# Mutating a minibinder against MraZ

The target is the bacterial transcriptional regulator MraZ.

Target sequence: MSLSIYGSSFLTLDNKGRIVIPAKYRDHLRQSCEGSIAVTKDPQYPSLLIYPGKLWKEITSKFEDLGGLNEKIRAMQWKILGSASLSDFEVTERMLLLIPQPLREFAMLKAGKQVALIGMGSKFELWNLENWKKKEAGLQVEGEKLLSDLPSVLEEIPF

Starting binder: SNDELLEKLESLLRKEKDPRKRRVIEAVIEALKKLMKDESAEGFFELLKIANLGAYIIYRWGN

Backbone model:
Amino acid sequence: MSLSIYGSSFLTLDNKGRIVIPAKYRDHLRQSCEGSIAVTKDPQYPSLLIYPGKLWKEITSKFEDLGGLNEKIRAMQWKILGSASLSDFEVTERMLLLIPQPLREFAMLKAGKQVALIGMGSKFELWNLENWKKKEAGLQVEGEKLLSDLPSVLEEIPF
Amino acid sequence: SNDELLEKLESLLRKEKDPRKRRVIEAVIEALKKLMKDESAEGFFELLKIANLGAYIIYRWGN
């Protein structure tokens, strides 16, 4: 039984801007990358979204079928597609992923420092560790919004 | 993987005692089931969003 992408991992960004994706995700990524991986800006936070290549291809294909009047999905499309870096990616024993410099700058990821890799169902989020800790510390407020205004939370979550 | 997410959310619902959290988990489960049947492009993007919320809920409330 394959596992969903979930959980948190604290990783080190190396001096060339690369992370090693934890081995626990290897079986899922073997099925979901199809030779590529995409990294882009999070539309809500100073963090990155990481999409396995199969999912990224489905996302880009579905935009062609999307109705013109869905303005929120179109706005999210612009943000996610416009800053995306799609690269070749082989699932090996050491799953090394380069984070391009502009994306590292956006998310405040610094060489030699820890980053947080967060599993989010179909994709990962990659965070500056201090920013992730701040987000976690503020989750009581976000948790109350989830309990009291679920539709608003759903509108803001990136696909 | 959406079936696995659904199974984890249903397991979480069985364990959760807070009525407010239960309502959120139930709403996410129902939305996931509905959107898994939706073949539209809009439904596809909504499904990705609800799956991400489901994973977040498991992270926050599941353990």

All structures and changes in binding described here are computed predictions, and none has been checked by measurement.

## Round 1: Lys49 to Asn, Leu53 to Met

The binder's Lys49 hydrogen-bonds to the target backbone at Leu154 and Glu155, while Leu53 rests against the target's Leu146, Leu154 and Ile157. Is this variant predicted to outperform the starting design?

Prediction: No, it falls far short, and no reliable placement emerges. Asn may be too short to reach that backbone, though Met could also contribute.

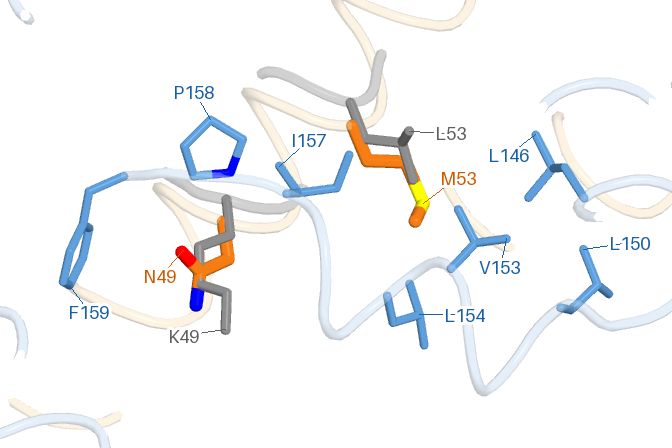
Lys49 to Asn and Leu53 to Met near target Leu154 and Ile157, with old side chains gray, new ones orange and target residues blue. Each close-up shows one of several predicted models, with close polar atoms joined by dashes; only those that persist from model to model count as bonds in the text.

## Round 2: Trp61 to Phe

Trp61, late in the binder's third helix, lies against target Leu146 and Leu147. Could Phe cost some modelled grip?

Prediction: No, the grip stays about the same. Phe keeps only the Leu146 contact, so a smaller ring seems sufficient. The starting design remains the current lead.

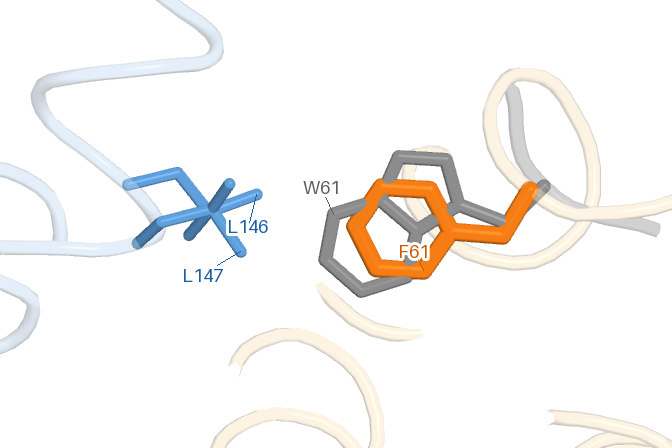
Trp61 to Phe beside target Leu146 and Leu147.

## Round 3: Tyr56 to Arg

Tyr56, also in the third helix, contacts target Leu139. Is the Arg variant expected to bind worse?

Prediction: No, better, and it becomes the current lead. Arg56 hydrogen-bonds to target Gln44 and lies along Met120 and Ile157, while binder Arg60 gains a salt bridge to target Glu142. A long side chain with a polar tip probably suits this mixed surface.

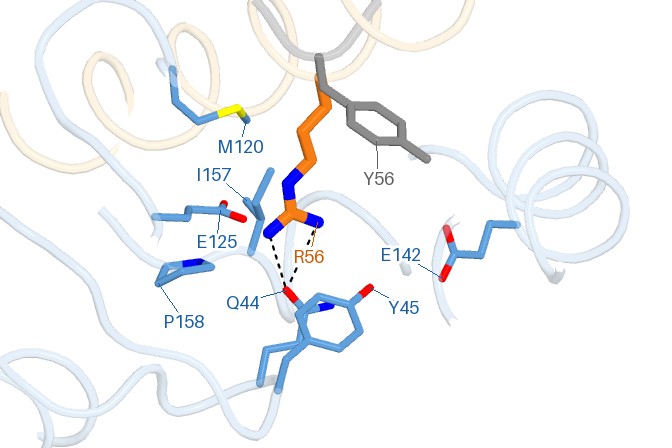
Tyr56 to Arg with target Gln44, Met120 and Ile157.

## Round 4: Glu4 to His

Glu4, in the binder's first helix, only grazes target Ser2. Would His count as an affinity-maturing mutation in the model?

Prediction: No, affinity erodes sharply, and the binding position becomes uncertain. So faint a contact does not explain the loss.

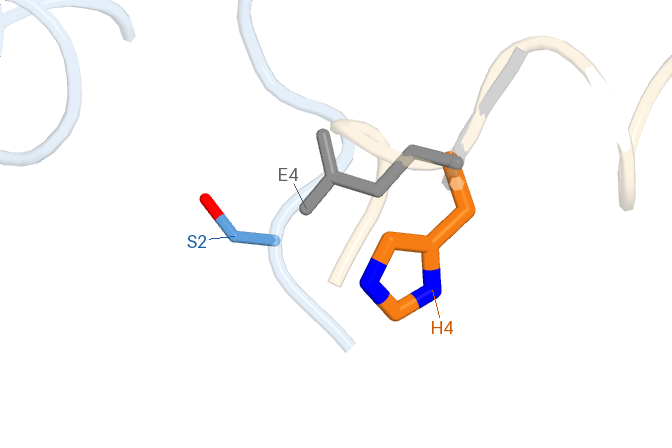
Glu4 to His near target Ser2.

## Round 5: Tyr59 to Arg

The binder's Tyr59 leans on target Trp132 and hydrogen-bonds to Glu136. Is Arg predicted to beat the current lead?

Prediction: No, it does far worse, with no dependable docking. Arg can donate hydrogen bonds but probably cannot replace the aromatic ring.

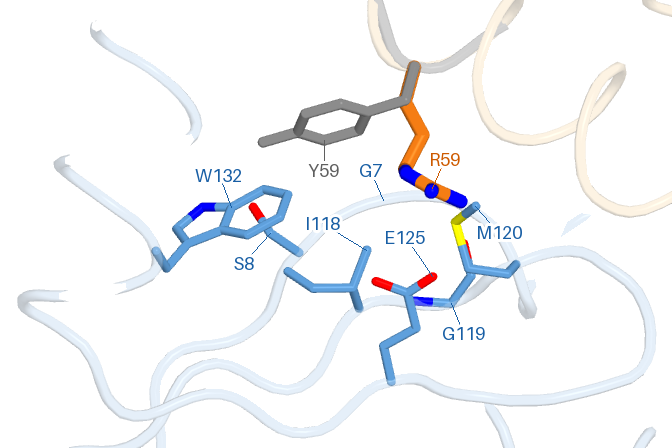
Tyr59 to Arg near target Ile118, Met120 and Trp132.

## Round 6: Glu39 to Trp, Glu42 to Phe

Glu39, in a binder loop, brushes target Lys62. Glu42, early in the third helix, meets target Leu69 and Ile73 and hydrogen-bonds to Asn70. Could these mutations loosen the modelled grip?

Prediction: Yes, greatly, and the complex is unresolved. Two bulky rings may crowd this edge, but their effects cannot be separated.

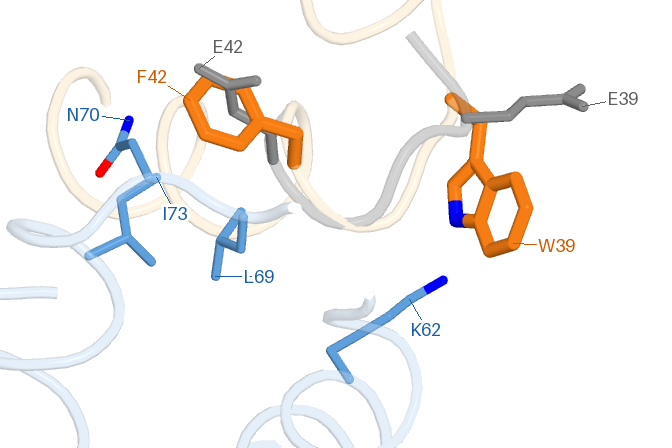
Glu39 to Trp and Glu42 to Phe near target Lys62, Asn70 and Ile73.

## Round 7: Lys21 to Arg, Ala55 to Ile

Lys21, in the binder's second helix, touches target Leu147, and Ala55 sits against target Tyr6 and Met120. Is this variant expected to bind worse?

Prediction: No, better, and both mutations join the current lead. Arg21 hardly reaches Leu147, while Ile55 keeps the Met120 contact. Binder Tyr59 leaves target Trp132 and gains contacts with Tyr6, Ile118 and the Gly7 backbone. This rearrangement may explain the gain, though neither mutation is tested alone.

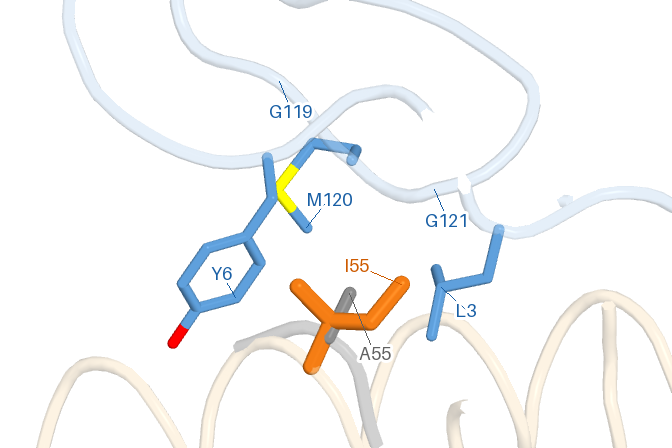
Ala55 to Ile beside target Tyr6 and Met120.

## Round 8: Leu32 to Tyr, Tyr59 to Arg

The binder's Leu32 has no stable target contact. Tyr59 now nestles among target Tyr6, Ile118 and Met120, hydrogen-bonding to the backbone of Gly7 and Gly119. Would this pair mature the computed affinity?

Prediction: No, affinity drops steeply, with no trustworthy placement. Arg59 is the likelier cause, given its result alone in round 5.

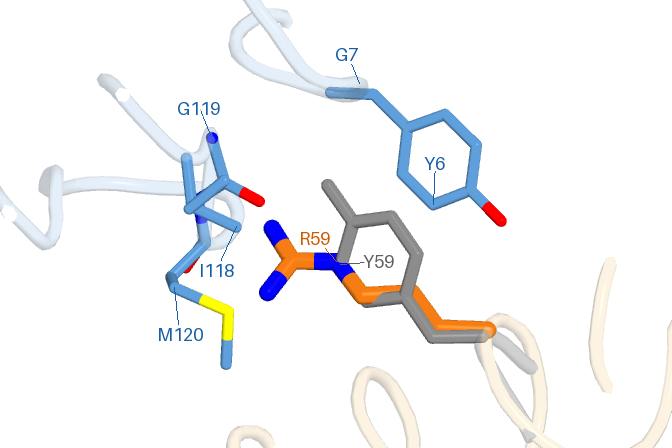
Tyr59 to Arg among target Tyr6, Gly7, Ile118 and Met120.

## Round 9: Lys15 to Arg, Ile57 to Val

The binder's Lys15 makes no lasting target contact, and Ile57 skims target Leu146. Is this variant predicted to outperform the current lead?

Prediction: No, it underperforms badly and finds no clear binding position. The contacts do not explain why such conservative mutations cost so much.

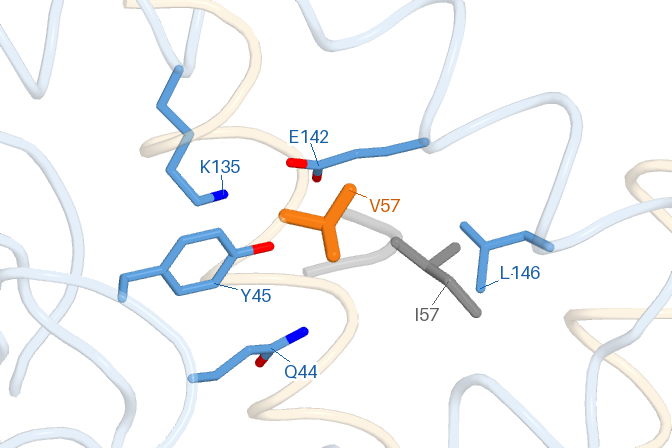
Ile57 to Val near target Glu142 and Leu146.

## Round 10: Asn52 to His, Tyr59 to Arg

The binder's Asn52 touches target Ile157 and hydrogen-bonds to the Pro158 backbone, while Tyr59 occupies its site by target Gly7. Could this pair cost modelled grip?

Prediction: Yes, a great deal, leaving the docking uncertain. Arg59 could account for that by itself, so little is learned about His52.

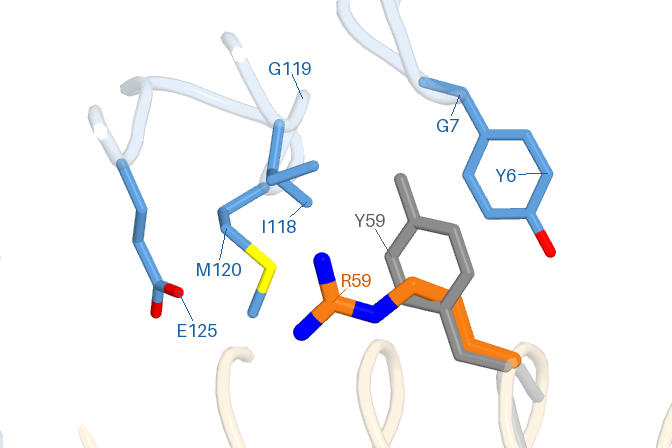
Tyr59 to Arg near target Gly7, Gly119 and Met120.

## Round 11: Arg21 to Asn, Arg56 to Pro

The binder's Arg21 just reaches target Leu147, and Arg56 contacts target Gln44 and Ile157. Is this variant expected to bind worse?

Prediction: Yes, much worse, with no convincing complex. Pro cannot make the Gln44 hydrogen bond and probably distorts the helix, although Asn21 may share the blame.

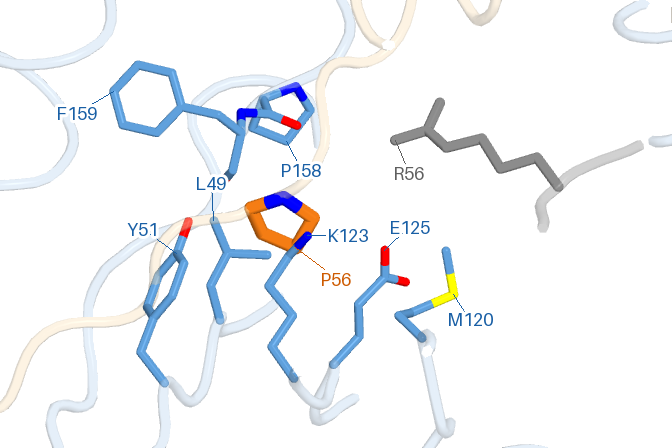
Arg56 to Pro near target Met120, Glu125 and Pro158.

## Round 12: Glu42 to Leu, Phe45 to Val

The binder's Glu42 now only grazes the target around Asn70. Phe45 fills a hollow lined by target Ile59, Lys62, Phe63, Leu66, Ile73 and Phe159. Would these mutations mature affinity in the model?

Prediction: No, they erode it severely, and no firm placement appears. Val probably leaves much of the hollow empty, while Leu42's effect is unknown.

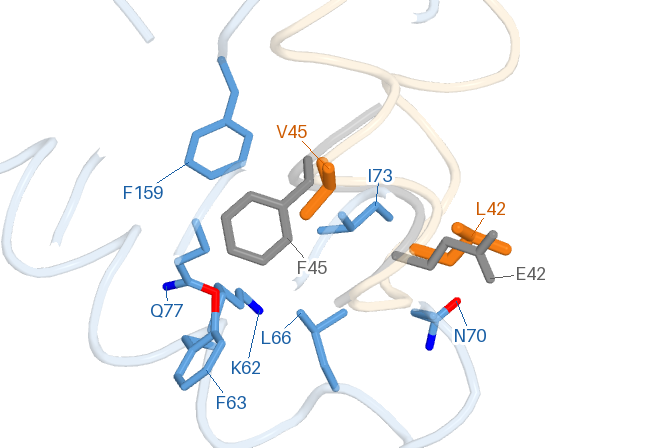
Glu42 to Leu and Phe45 to Val near target Phe63, Ile73 and Phe159.

## Round 13: Ala41 to Gly, Phe45 to Trp

The binder's Ala41 rests on target Asp65 and Leu66, a helical turn from Phe45 in its hollow. Is this pair predicted to beat the current lead?

Prediction: No, it trails far behind, with an unreliable binding position. Trp may overfill the hollow, and Gly may weaken the helix.

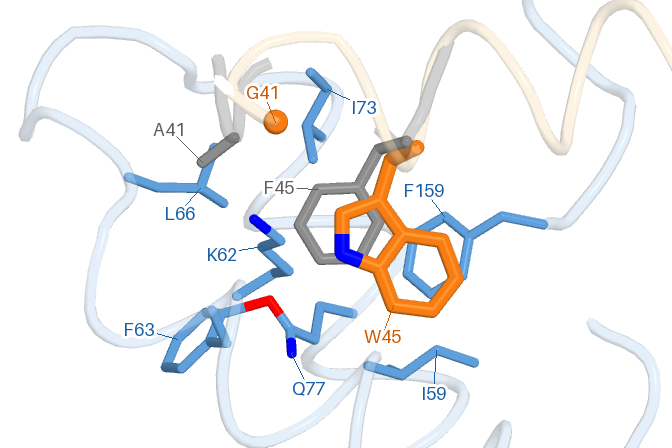
Ala41 to Gly and Phe45 to Trp near target Ile59, Phe63 and Leu66.

## Round 14: Leu48 to Arg, Ile57 to Val

The binder's Leu48 sits among target Leu55, Ile59 and Phe159, while Ile57 lightly touches target Leu146. Could these mutations loosen the modelled grip?

Prediction: Yes, drastically, with no settled complex. Burying a charge in this greasy patch is probably costly, but Val57 also features in round 9's loss.

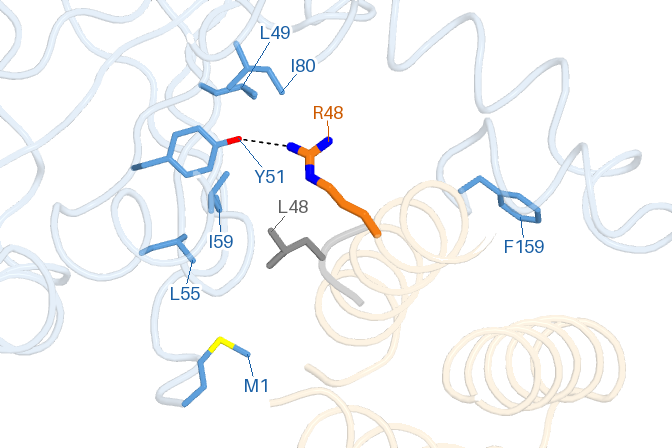
Leu48 to Arg among target Leu55, Ile59 and Phe159.

## Round 15: Glu4 to Arg, Tyr59 to Met

The binder's Glu4 now lies against target Leu3, and Tyr59 bonds to the target backbone at Gly7 and Gly119. Is this variant expected to bind worse?

Prediction: Yes, far worse, and its placement is doubtful. Met lacks Tyr's ring and hydroxyl, but replacing Glu4 alone is also costly in round 4, so either could be responsible.

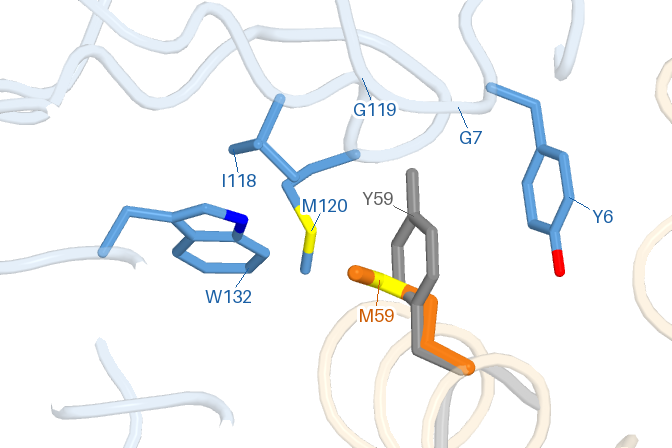
Tyr59 to Met near target Tyr6, Gly7 and Gly119.

## Round 16: Glu42 to Ile, Arg60 to Ile

The binder's Glu42 brushes target Leu66, Asn70 and Ile73. Arg60 touches target Leu139 and forms a salt bridge with Glu142, but sits near the like-charged Lys135. Would this pair mature the computed affinity?

Prediction: Yes, affinity improves, making this the current lead. Ile42 settles against target Ile73, Ile60 keeps touching Leu139 and Glu142, and binder Trp61 gains contact with target Gly143. Nonpolar packing and relief from repulsion may outweigh the lost salt bridge, though neither mutation earns the credit alone.

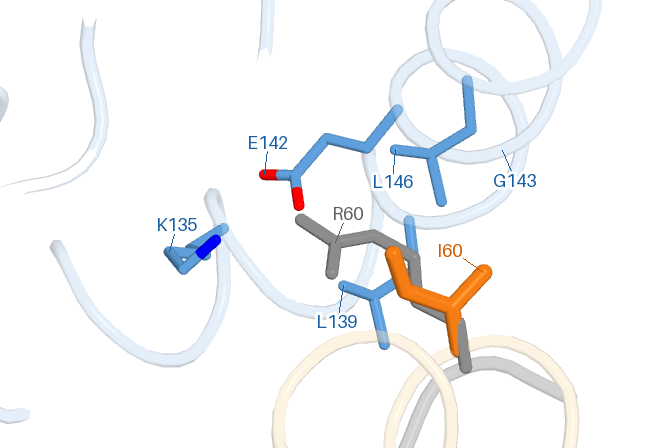
Arg60 to Ile beside target Lys135, Leu139 and Glu142.

## The final design

The best design carries Lys21 to Arg, Glu42 to Ile, Ala55 to Ile, Tyr56 to Arg and Arg60 to Ile. It is predicted to bind far better than the starting design, with a confidently modelled interface.

Final sequence: SNDELLEKLESLLRKEKDPRRRRVIEAVIEALKKLMKDESAIGFFELLKIANLGIRIIYIWGN

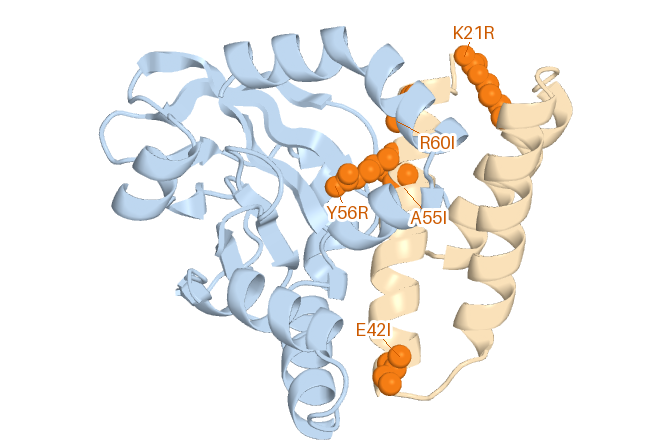
The final complex, with the target pale blue, the binder pale orange and mutated side chains as orange spheres.

## What does MraZ want from a binder?

The predictions favor a largely nonpolar face on the binder's third helix. Phe44, Phe45 and Leu48 cover the patch around target Ile59, while Ile50 and Leu53 meet target Leu154. Ile at 42, 55 and 60 fits the best design, although each arrives with another mutation. Position 61 accepts Trp or Phe.

The favored polar contacts come from the binder's long Lys49 and small Asn52, which bond to the backbone of the target's tail, and from Arg56, which reaches target Gln44. Tyr59 supplies both a ring and hydrogen bonds to the target backbone.

The clearest mutations to avoid in the binder are Tyr59 to Arg and Glu4 to His, each predicted to be very costly alone. Paired results also argue, less firmly, against resizing Phe45, charging Leu48, shortening Lys49 or Ile57, and putting Pro or Gly into this helix.